# Antibody Fv design against a bacterial Ig-like domain

The binder covered a surface of strands and loops on a bacterial Ig-like domain-containing protein from Bacilli, where hydrophobic and aromatic side chains lay among many acidic ones. All structures and binding outcomes described here were computed, and none was measured experimentally.

Target sequence: MTVKESSISTTGLTVIFENNSDEQGVYSEDFLLEEEVEGNWYEVPTIVDEYGFAEPGYELPPSKTEEFTVDWESLYGNLDSGNYRIIKSMANVREPGDYDDYYLAAQFTIE

Starting Fv: VH: QVQLQQSGPELEKPGASVKISCKASGYTALFDRMNWVKQSHGKSLEWIGLIDLGNGLTSYNQKFRGKATLTVDKSSSTAYMDLLSLTSEDSAVYFCARSHPIWGMLEYWGSGTPVTVSS VL: DIELTQSPAIMSASPGEKVTMTCSASSSVSYLHWYQQKSGTSPKRWIYDASTLISGVPGRFSGSGSGNSYSLTISSVEAEDDATYYCQQVSSSTRTFGSGTKVEIK

Here is the predicted structure of the unmutated complex.
Amino acid sequence: MTVKESSISTTGLTVIFENNSDEQGVYSEDFLLEEEVEGNWYEVPTIVDEYGFAEPGYELPPSKTEEFTVDWESLYGNLDSGNYRIIKSMANVREPGDYDDYYLAAQFTIE
Amino acid sequence: QVQLQQSGPELEKPGASVKISCKASGYTALFDRMNWVKQSHGKSLEWIGLIDLGNGLTSYNQKFRGKATLTVDKSSSTAYMDLLSLTSEDSAVYFCARSHPIWGMLEYWGSGTPVTVSS
Amino acid sequence: DIELTQSPAIMSASPGEKVTMTCSASSSVSYLHWYQQKSGTSPKRWIYDASTLISGVPGRFSGSGSGNSYSLTISSVEAEDDATYYCQQVSSSTRTFGSGTKVEIK
């Protein structure tokens, strides 16, 4: 997973997923943001206590590349200048009901 | 595999509050969700709500808003449910169950915590 | 809130019989799942996304449906199928369980 540099804003960005495996990938709208402070990663505080992520999965077939746009304004507001990473999960499905979860991270900077 | 250990049975009086726990062992996933489910004796399952184990965000069944409060302690991998202002209608077995963020299926279930509210 | 109505509430069947139960939603859902619960135990995942059997679920089980109408079928019941079956909907706003269908094997 990589960040589309031209998409970076204080309220969102677009990530690029690349499935280089022979398994079906599936992902959701869920994500986490972390900020790097003095060489350590810290969770970005949410501005709300309750939030419902949409739960429909998005498919990422073998050998395919997909873009996904993240808008974090309602969860995190406008990010301050800093170094960040976005974390998403991906499920690789072998058979119906048989899958493994992976965590993907991509760094970005807010100027 | 993931195992969920729930706290033991509770006996309470009307008007009291109770806090029950669900400790996860095994793999801790950043995006997994802890669900809470009520089952009254001989009756159907009722979904109470969930808490995201990574960020602590919650979603509630409207019926249980103001009745149940969900929290998580990430350092101990323990989810909590507080039941407030207990009545005899709150007497039930309460299950915790972890769900996948994509499909929302409750994949791993605790053994249940019986709560009895005496009149 | 989306309501799930399961029918029938209770049914009896003899070994070898075909059993069908239904789950109707008050509006369209994102995912519909089925659980099996035997007396005195926690529910077990059974069928996910309407029709996909969980690993280890016998092939005599099948699920179908879309939108707001779903069914679970057991092609030839066995004694071990004596249980209550629950449907569960998943949407961005809420999740709900159906009232359950209790299957009694005679």

Numbering runs sequentially along each chain rather than by an antibody scheme. Each round applied replacements to the best design so far, called the reference, and ranked the variant against it for predicted binding.

## The heavy-chain loops and the light-chain rim

In round 1, heavy-chain Trp103→Ile ranked far lower. The CDR-H3 tryptophan had rested against target Val26, Ala91, Val93 and Tyr99, and the variant could not be placed reliably on the target. Isoleucine is also hydrophobic, but probably lacked the broad, flat surface needed to cover this patch.

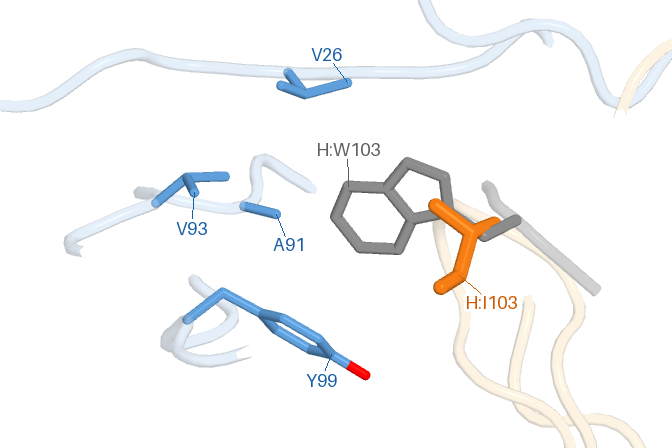
Heavy-chain Trp103→Ile laid onto the earlier pose beside target Val26, Ala91, Val93 and Tyr99, with the old side chain gray, the new one orange and target residues blue. Dashes in these pictures mark polar contacts in a single prediction; the text goes by what most predictions agree on, which may be fewer bonds.

Round 2 combined heavy-chain Phe31→Pro/light-chain Tyr31→Phe and ranked far lower, with no dependable binding mode. In CDR-H1, the phenylalanine had nestled among target Asp30, Phe31, Leu32, Ile87, Lys88, Ser89 and Tyr103. The CDR-L1 tyrosine had lain against target Pro56 and hydrogen-bonded to the Gly57 backbone. Proline removed an aromatic ring and phenylalanine a hydroxyl, so either could have contributed.

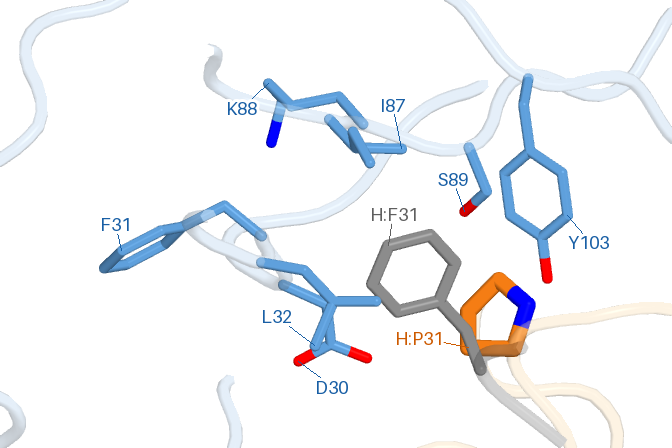
Heavy-chain Phe31→Pro among target Phe31, Leu32, Ile87, Ser89 and Tyr103.

The ranking stayed level in round 3, with heavy-chain Gly56→Ala/light-chain Ser91→Thr. The first position grazed target Asp49 before and after, while the second lost a faint contact with Glu55. Light-chain Ser93 settled against target Gly52, but these peripheral shifts seemed to matter little, and the pair was dropped.

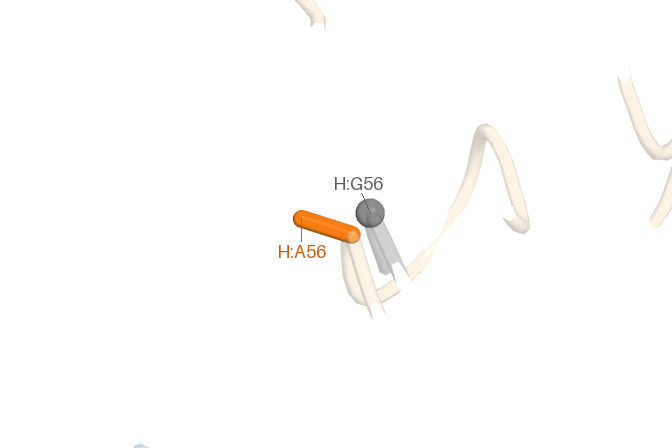
Heavy-chain Gly56→Ala, with no target residue near enough to be drawn.

Light-chain Arg95→Gln ranked lower in round 4. The CDR-L3 arginine had formed a salt bridge with target Glu55, and the variant's placement was uncertain. Glutamine can hydrogen-bond but is neutral, which suggested that the positive charge mattered.

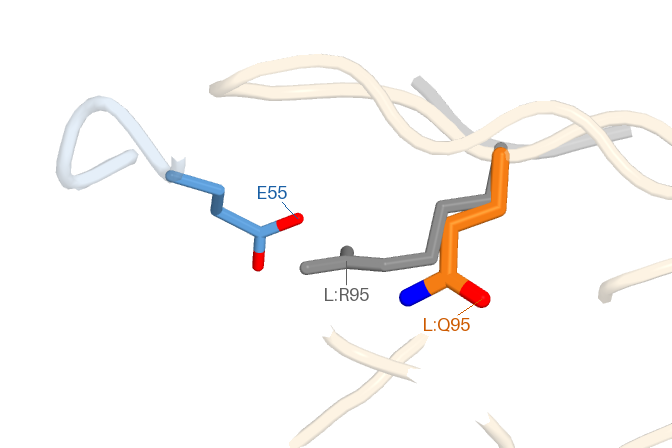
Light-chain Arg95→Gln laid onto the earlier pose beside target Glu55.

## CDR-H2, CDR-H3 and the light-chain framework

With heavy-chain Asn55→Arg, round 5 ranked far higher and supplied a new reference. The CDR-H2 asparagine had simply leaned on target Leu32. Arginine kept that contact and added a salt bridge to target Asp30 and hydrogen bonds to the Phe31 backbone and Tyr76. Its long chain and charged tip, able to donate several hydrogen bonds, apparently outweighed a lost contact between heavy-chain Leu57 and target Glu50.

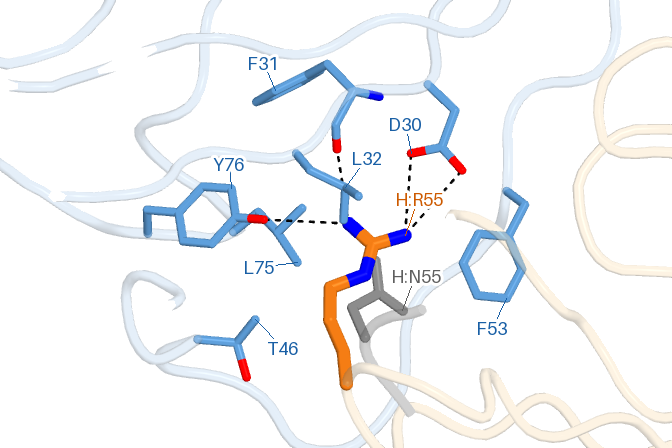
Heavy-chain Asn55→Arg near target Asp30, Phe31, Leu32 and Tyr76.

Heavy-chain Ile102→Trp ranked higher in round 6 and was carried forward. Both side chains lay against target Val26, Tyr27, Ser28 and Ala91, and only isoleucine against Met90, so the larger ring may have covered much the same patch more snugly. Neighbors shifted too: light-chain Ser55 gained a hydrogen bond to target Glu95, while heavy-chain Trp103 left target Ala91.

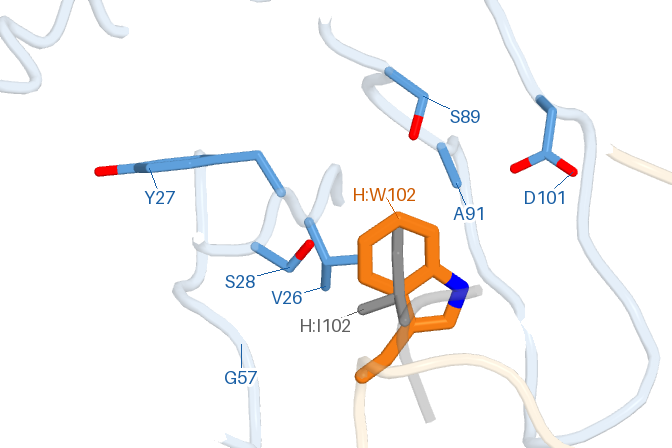
Heavy-chain Ile102→Trp beside target Val26, Tyr27, Ser28 and Ala91.

Round 7, heavy-chain Gly54→Asn/light-chain Tyr48→Lys, also ranked higher and became the reference. Asparagine hydrogen-bonded to target Glu43, where glycine had made no lasting contact. The framework lysine gave up the tyrosine's contacts with target Glu95 and Pro96 and only brushed Tyr99, while heavy-chain Leu50 came against target Phe53. The new hydrogen bond or the added positive charge could have helped, but neither replacement was tested alone.

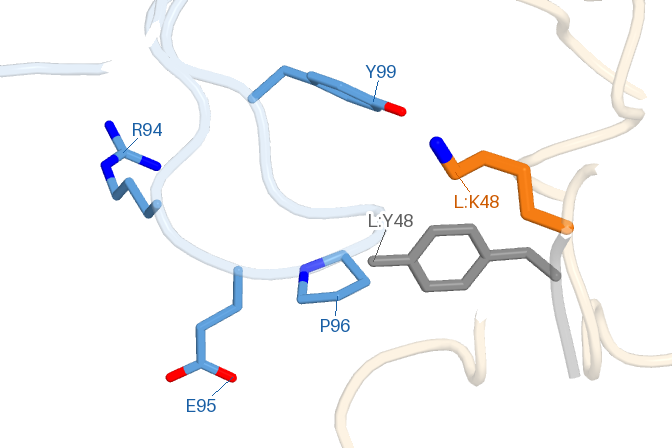
Light-chain Tyr48→Lys near target Glu95, Pro96 and Tyr99.

## Around target Asp30 and Leu32

In round 8, heavy-chain Phe31→Asp ranked lower. The ring's extensive contacts, including target Leu32, Ile87 and Tyr103, gave way to a hydrogen bond with Ser89, and heavy-chain Leu30 lost touch with target Leu32. A small, charged side chain was probably a poor substitute in this largely hydrophobic site.

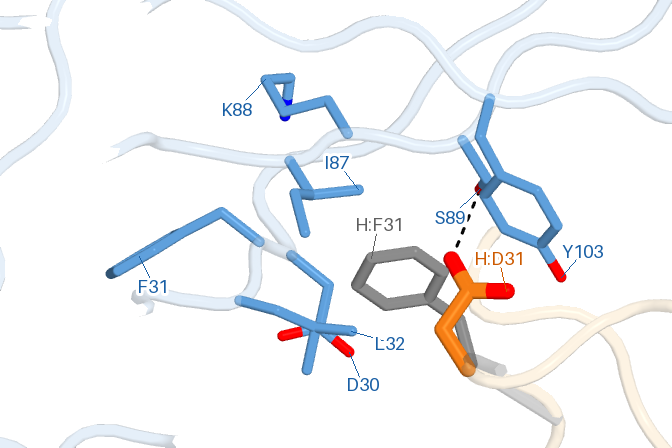
Heavy-chain Phe31→Asp among target Leu32, Ile87, Ser89 and Tyr103.

Heavy-chain Arg55→Tyr left round 9 ranked far lower, without a trustworthy pose. Tyrosine is large and can donate a hydrogen bond, but it could not supply the salt bridge to target Asp30. Its rigid ring was probably also unable to reach both the target's Phe31 backbone and Tyr76 as arginine had.

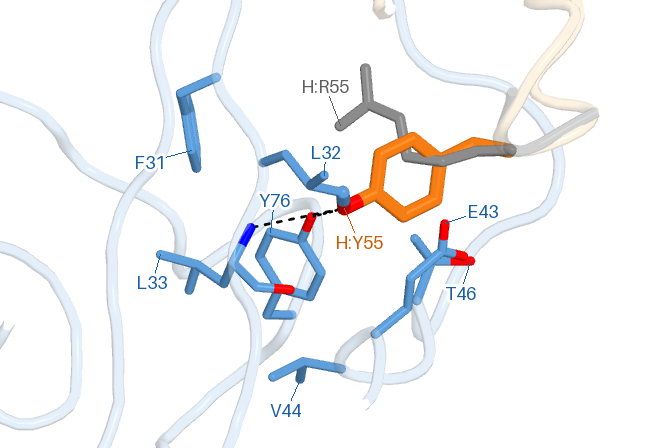
Heavy-chain Arg55→Tyr near target Phe31, Leu32, Thr46 and Tyr76.

Round 10 tried heavy-chain Arg55→Lys/Trp102→Ile, which ranked far lower. Lysine kept the bonds to target Asp30 and the Phe31 backbone, but lost Tyr76 and lay against Thr46 instead of Leu32. Isoleucine held target Val26 and Tyr27 but not Ser28, Ala91 or Tyr99, which the tryptophan had covered in the reference. Undoing round 6 probably explained part of the drop, and its size hinted that lysine could not fully replace arginine, though the effects were not separated.

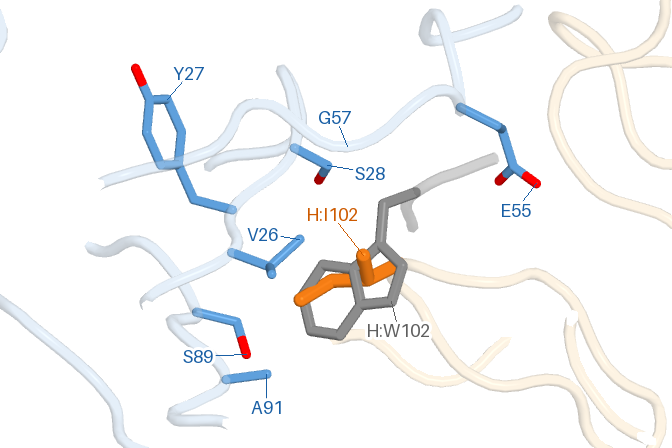
Heavy-chain Trp102→Ile beside target Val26, Tyr27, Ser28 and Ala91.

Heavy-chain Ala29→Ser/Leu30→Lys ranked higher in round 11 and took over as the reference. Serine remained marginal, skimming target Ser89 as well as Asp101 and Tyr103. Like leucine, lysine lay against target Leu32 and Tyr103 and hydrogen-bonded to the latter through its backbone. Light-chain Ser92 also gained contact with target Ala54. These contacts did not clearly explain the gain, although extra positive charge may have suited the acidic surface.

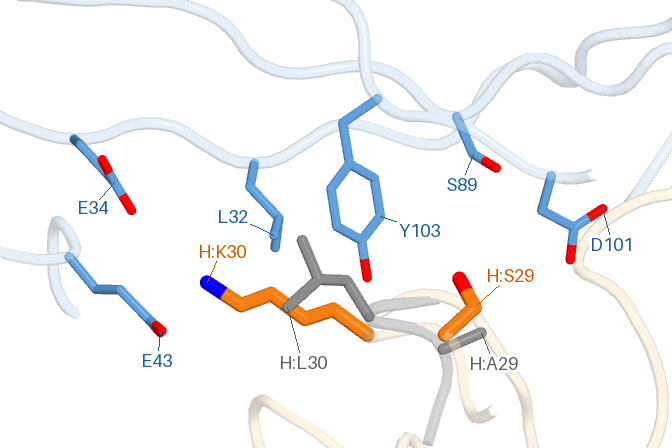
Heavy-chain Leu30→Lys and Ala29→Ser near target Leu32, Glu34, Glu43, Ser89, Asp101 and Tyr103.

## The target's Gly52–Gly57 loop and the interface edges

Round 12, heavy-chain Trp103→Phe, ranked about the same and was not kept. In the reference, tryptophan lay against target Val26, Gly57 and Tyr99, with a backbone hydrogen bond to Glu55. Phenylalanine preserved all but the Tyr99 contact, although light-chain Ser92 lost its hold on target Phe53 and Ala54. Set beside the isoleucine result in an earlier background, this suggested that an aromatic ring mattered more than tryptophan itself.

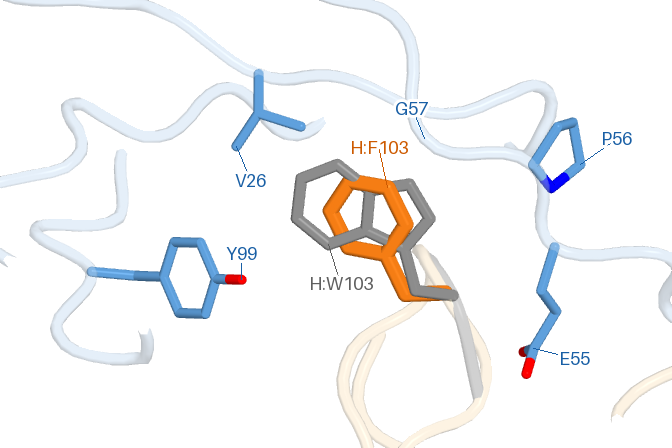
Heavy-chain Trp103→Phe near target Val26, Glu55, Gly57 and Tyr99.

Heavy-chain Asn54→Glu/Ser99→Gly ranked level with the reference in round 13 and was set aside. Glutamate touched target Leu32 and Glu43, but traded the hydrogen bond to Glu43 for a close pairing of negative charges. Glycine lost the serine's faint contact with target Glu55. Compensation was possible, since heavy-chain His100 gained a hydrogen bond to target Asp101 and heavy-chain Asp52 no longer crowded target Asp30.

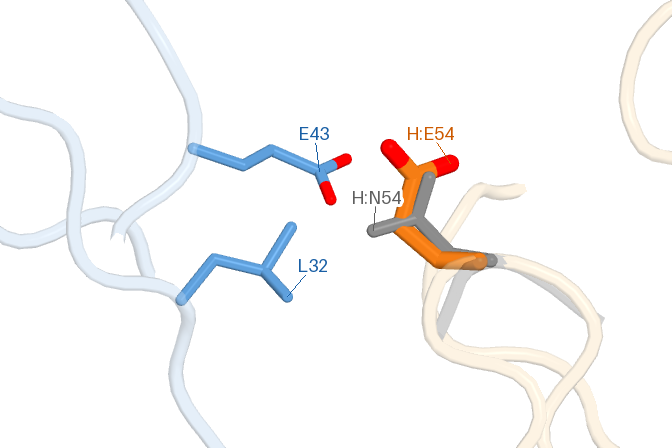
Heavy-chain Asn54→Glu beside target Leu32 and Glu43.

In round 14, light-chain Ser92→Gly made no real difference to the ranking and was dropped. Serine had rested on target Ala54 and shared a backbone hydrogen bond with Phe53, whereas glycine only grazed them. Light-chain Ser93 picked up target Gly52, perhaps offsetting the loss.

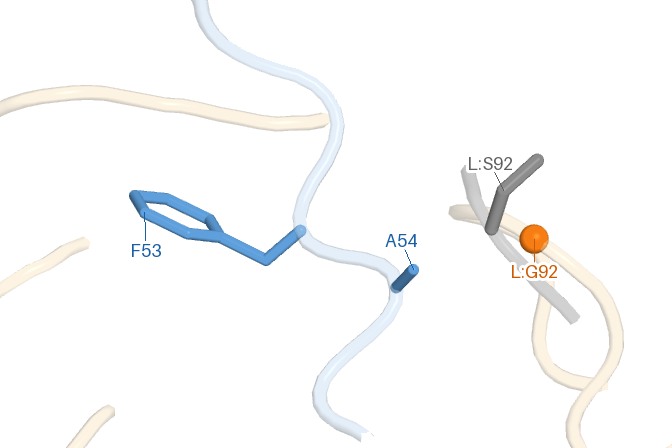
Light-chain Ser92→Gly beside target Phe53 and Ala54.

Heavy-chain Tyr108→Asp likewise ranked about the same in round 15, so tyrosine stayed. It had only skimmed target Gly97, and aspartate made no persistent contact, which probably explained the tolerance. Light-chain Tyr31 lost its hydrogen bond to the target's Gly57 backbone without evident cost.

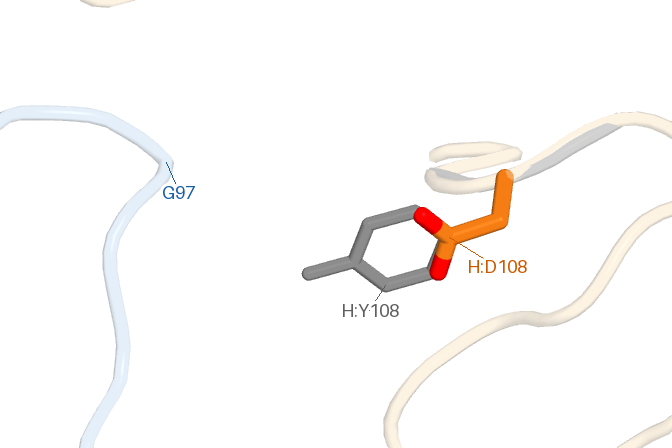
Heavy-chain Tyr108→Asp near target Gly97.

Round 16 brought light-chain Ser92→Thr/Ser93→Tyr, which ranked alongside the reference and was not adopted. Threonine reproduced the serine's contacts with target Phe53 and Ala54. Tyrosine reached target Gly52, where serine had made no stable contact, but extra surface at this edge seemed to add little.

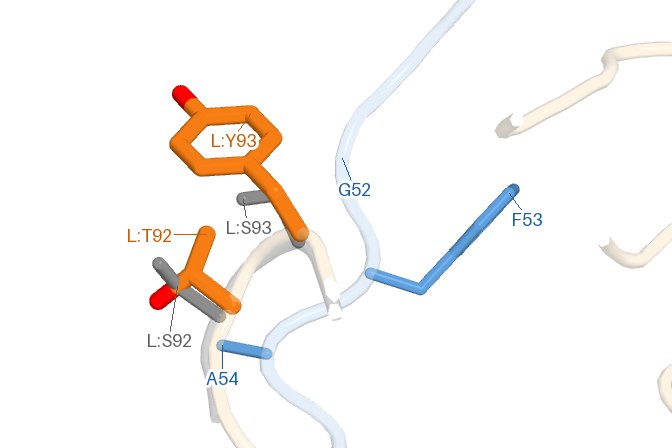
Light-chain Ser92→Thr and Ser93→Tyr beside target Gly52, Phe53 and Ala54.

## The resulting complex

The best design was the round 11 reference, which ranked far higher than the starting Fv and had a confidently predicted interface. It carried heavy-chain Ala29→Ser/Leu30→Lys/Gly54→Asn/Asn55→Arg/Ile102→Trp and light-chain Tyr48→Lys.

Final Fv: VH: QVQLQQSGPELEKPGASVKISCKASGYTSKFDRMNWVKQSHGKSLEWIGLIDLNRGLTSYNQKFRGKATLTVDKSSSTAYMDLLSLTSEDSAVYFCARSHPWWGMLEYWGSGTPVTVSS VL: DIELTQSPAIMSASPGEKVTMTCSASSSVSYLHWYQQKSGTSPKRWIKDASTLISGVPGRFSGSGSGNSYSLTISSVEAEDDATYYCQQVSSSTRTFGSGTKVEIK

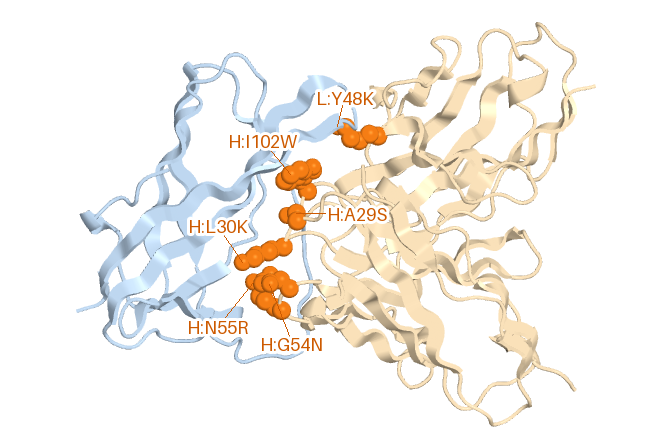
The whole final complex, with the target pale blue, the binder pale orange and side chains that differ from the start shown as orange spheres.

## What this target wanted from a binder

The predictions favored aromatic rings on the hydrophobic patches: heavy-chain Phe31 against target Leu32, Ile87 and Tyr103, heavy-chain Trp102 over target Val26 to Ser28, and tryptophan or phenylalanine at heavy-chain 103. They also favored arginine facing acidic residues, above all at heavy-chain 55, which joined target Asp30, Phe31, Leu32 and Tyr76, and at light-chain 95, opposite target Glu55. Heavy-chain Ser29/Lys30 and heavy-chain Asn54/light-chain Lys48 were supported only as pairs.

The modelled results argued against swapping those rings for aliphatic or acidic side chains, or either arginine for a neutral residue. The replacements tried at heavy-chain 56 and 108 and light-chain 91 to 93 left predicted binding essentially unchanged.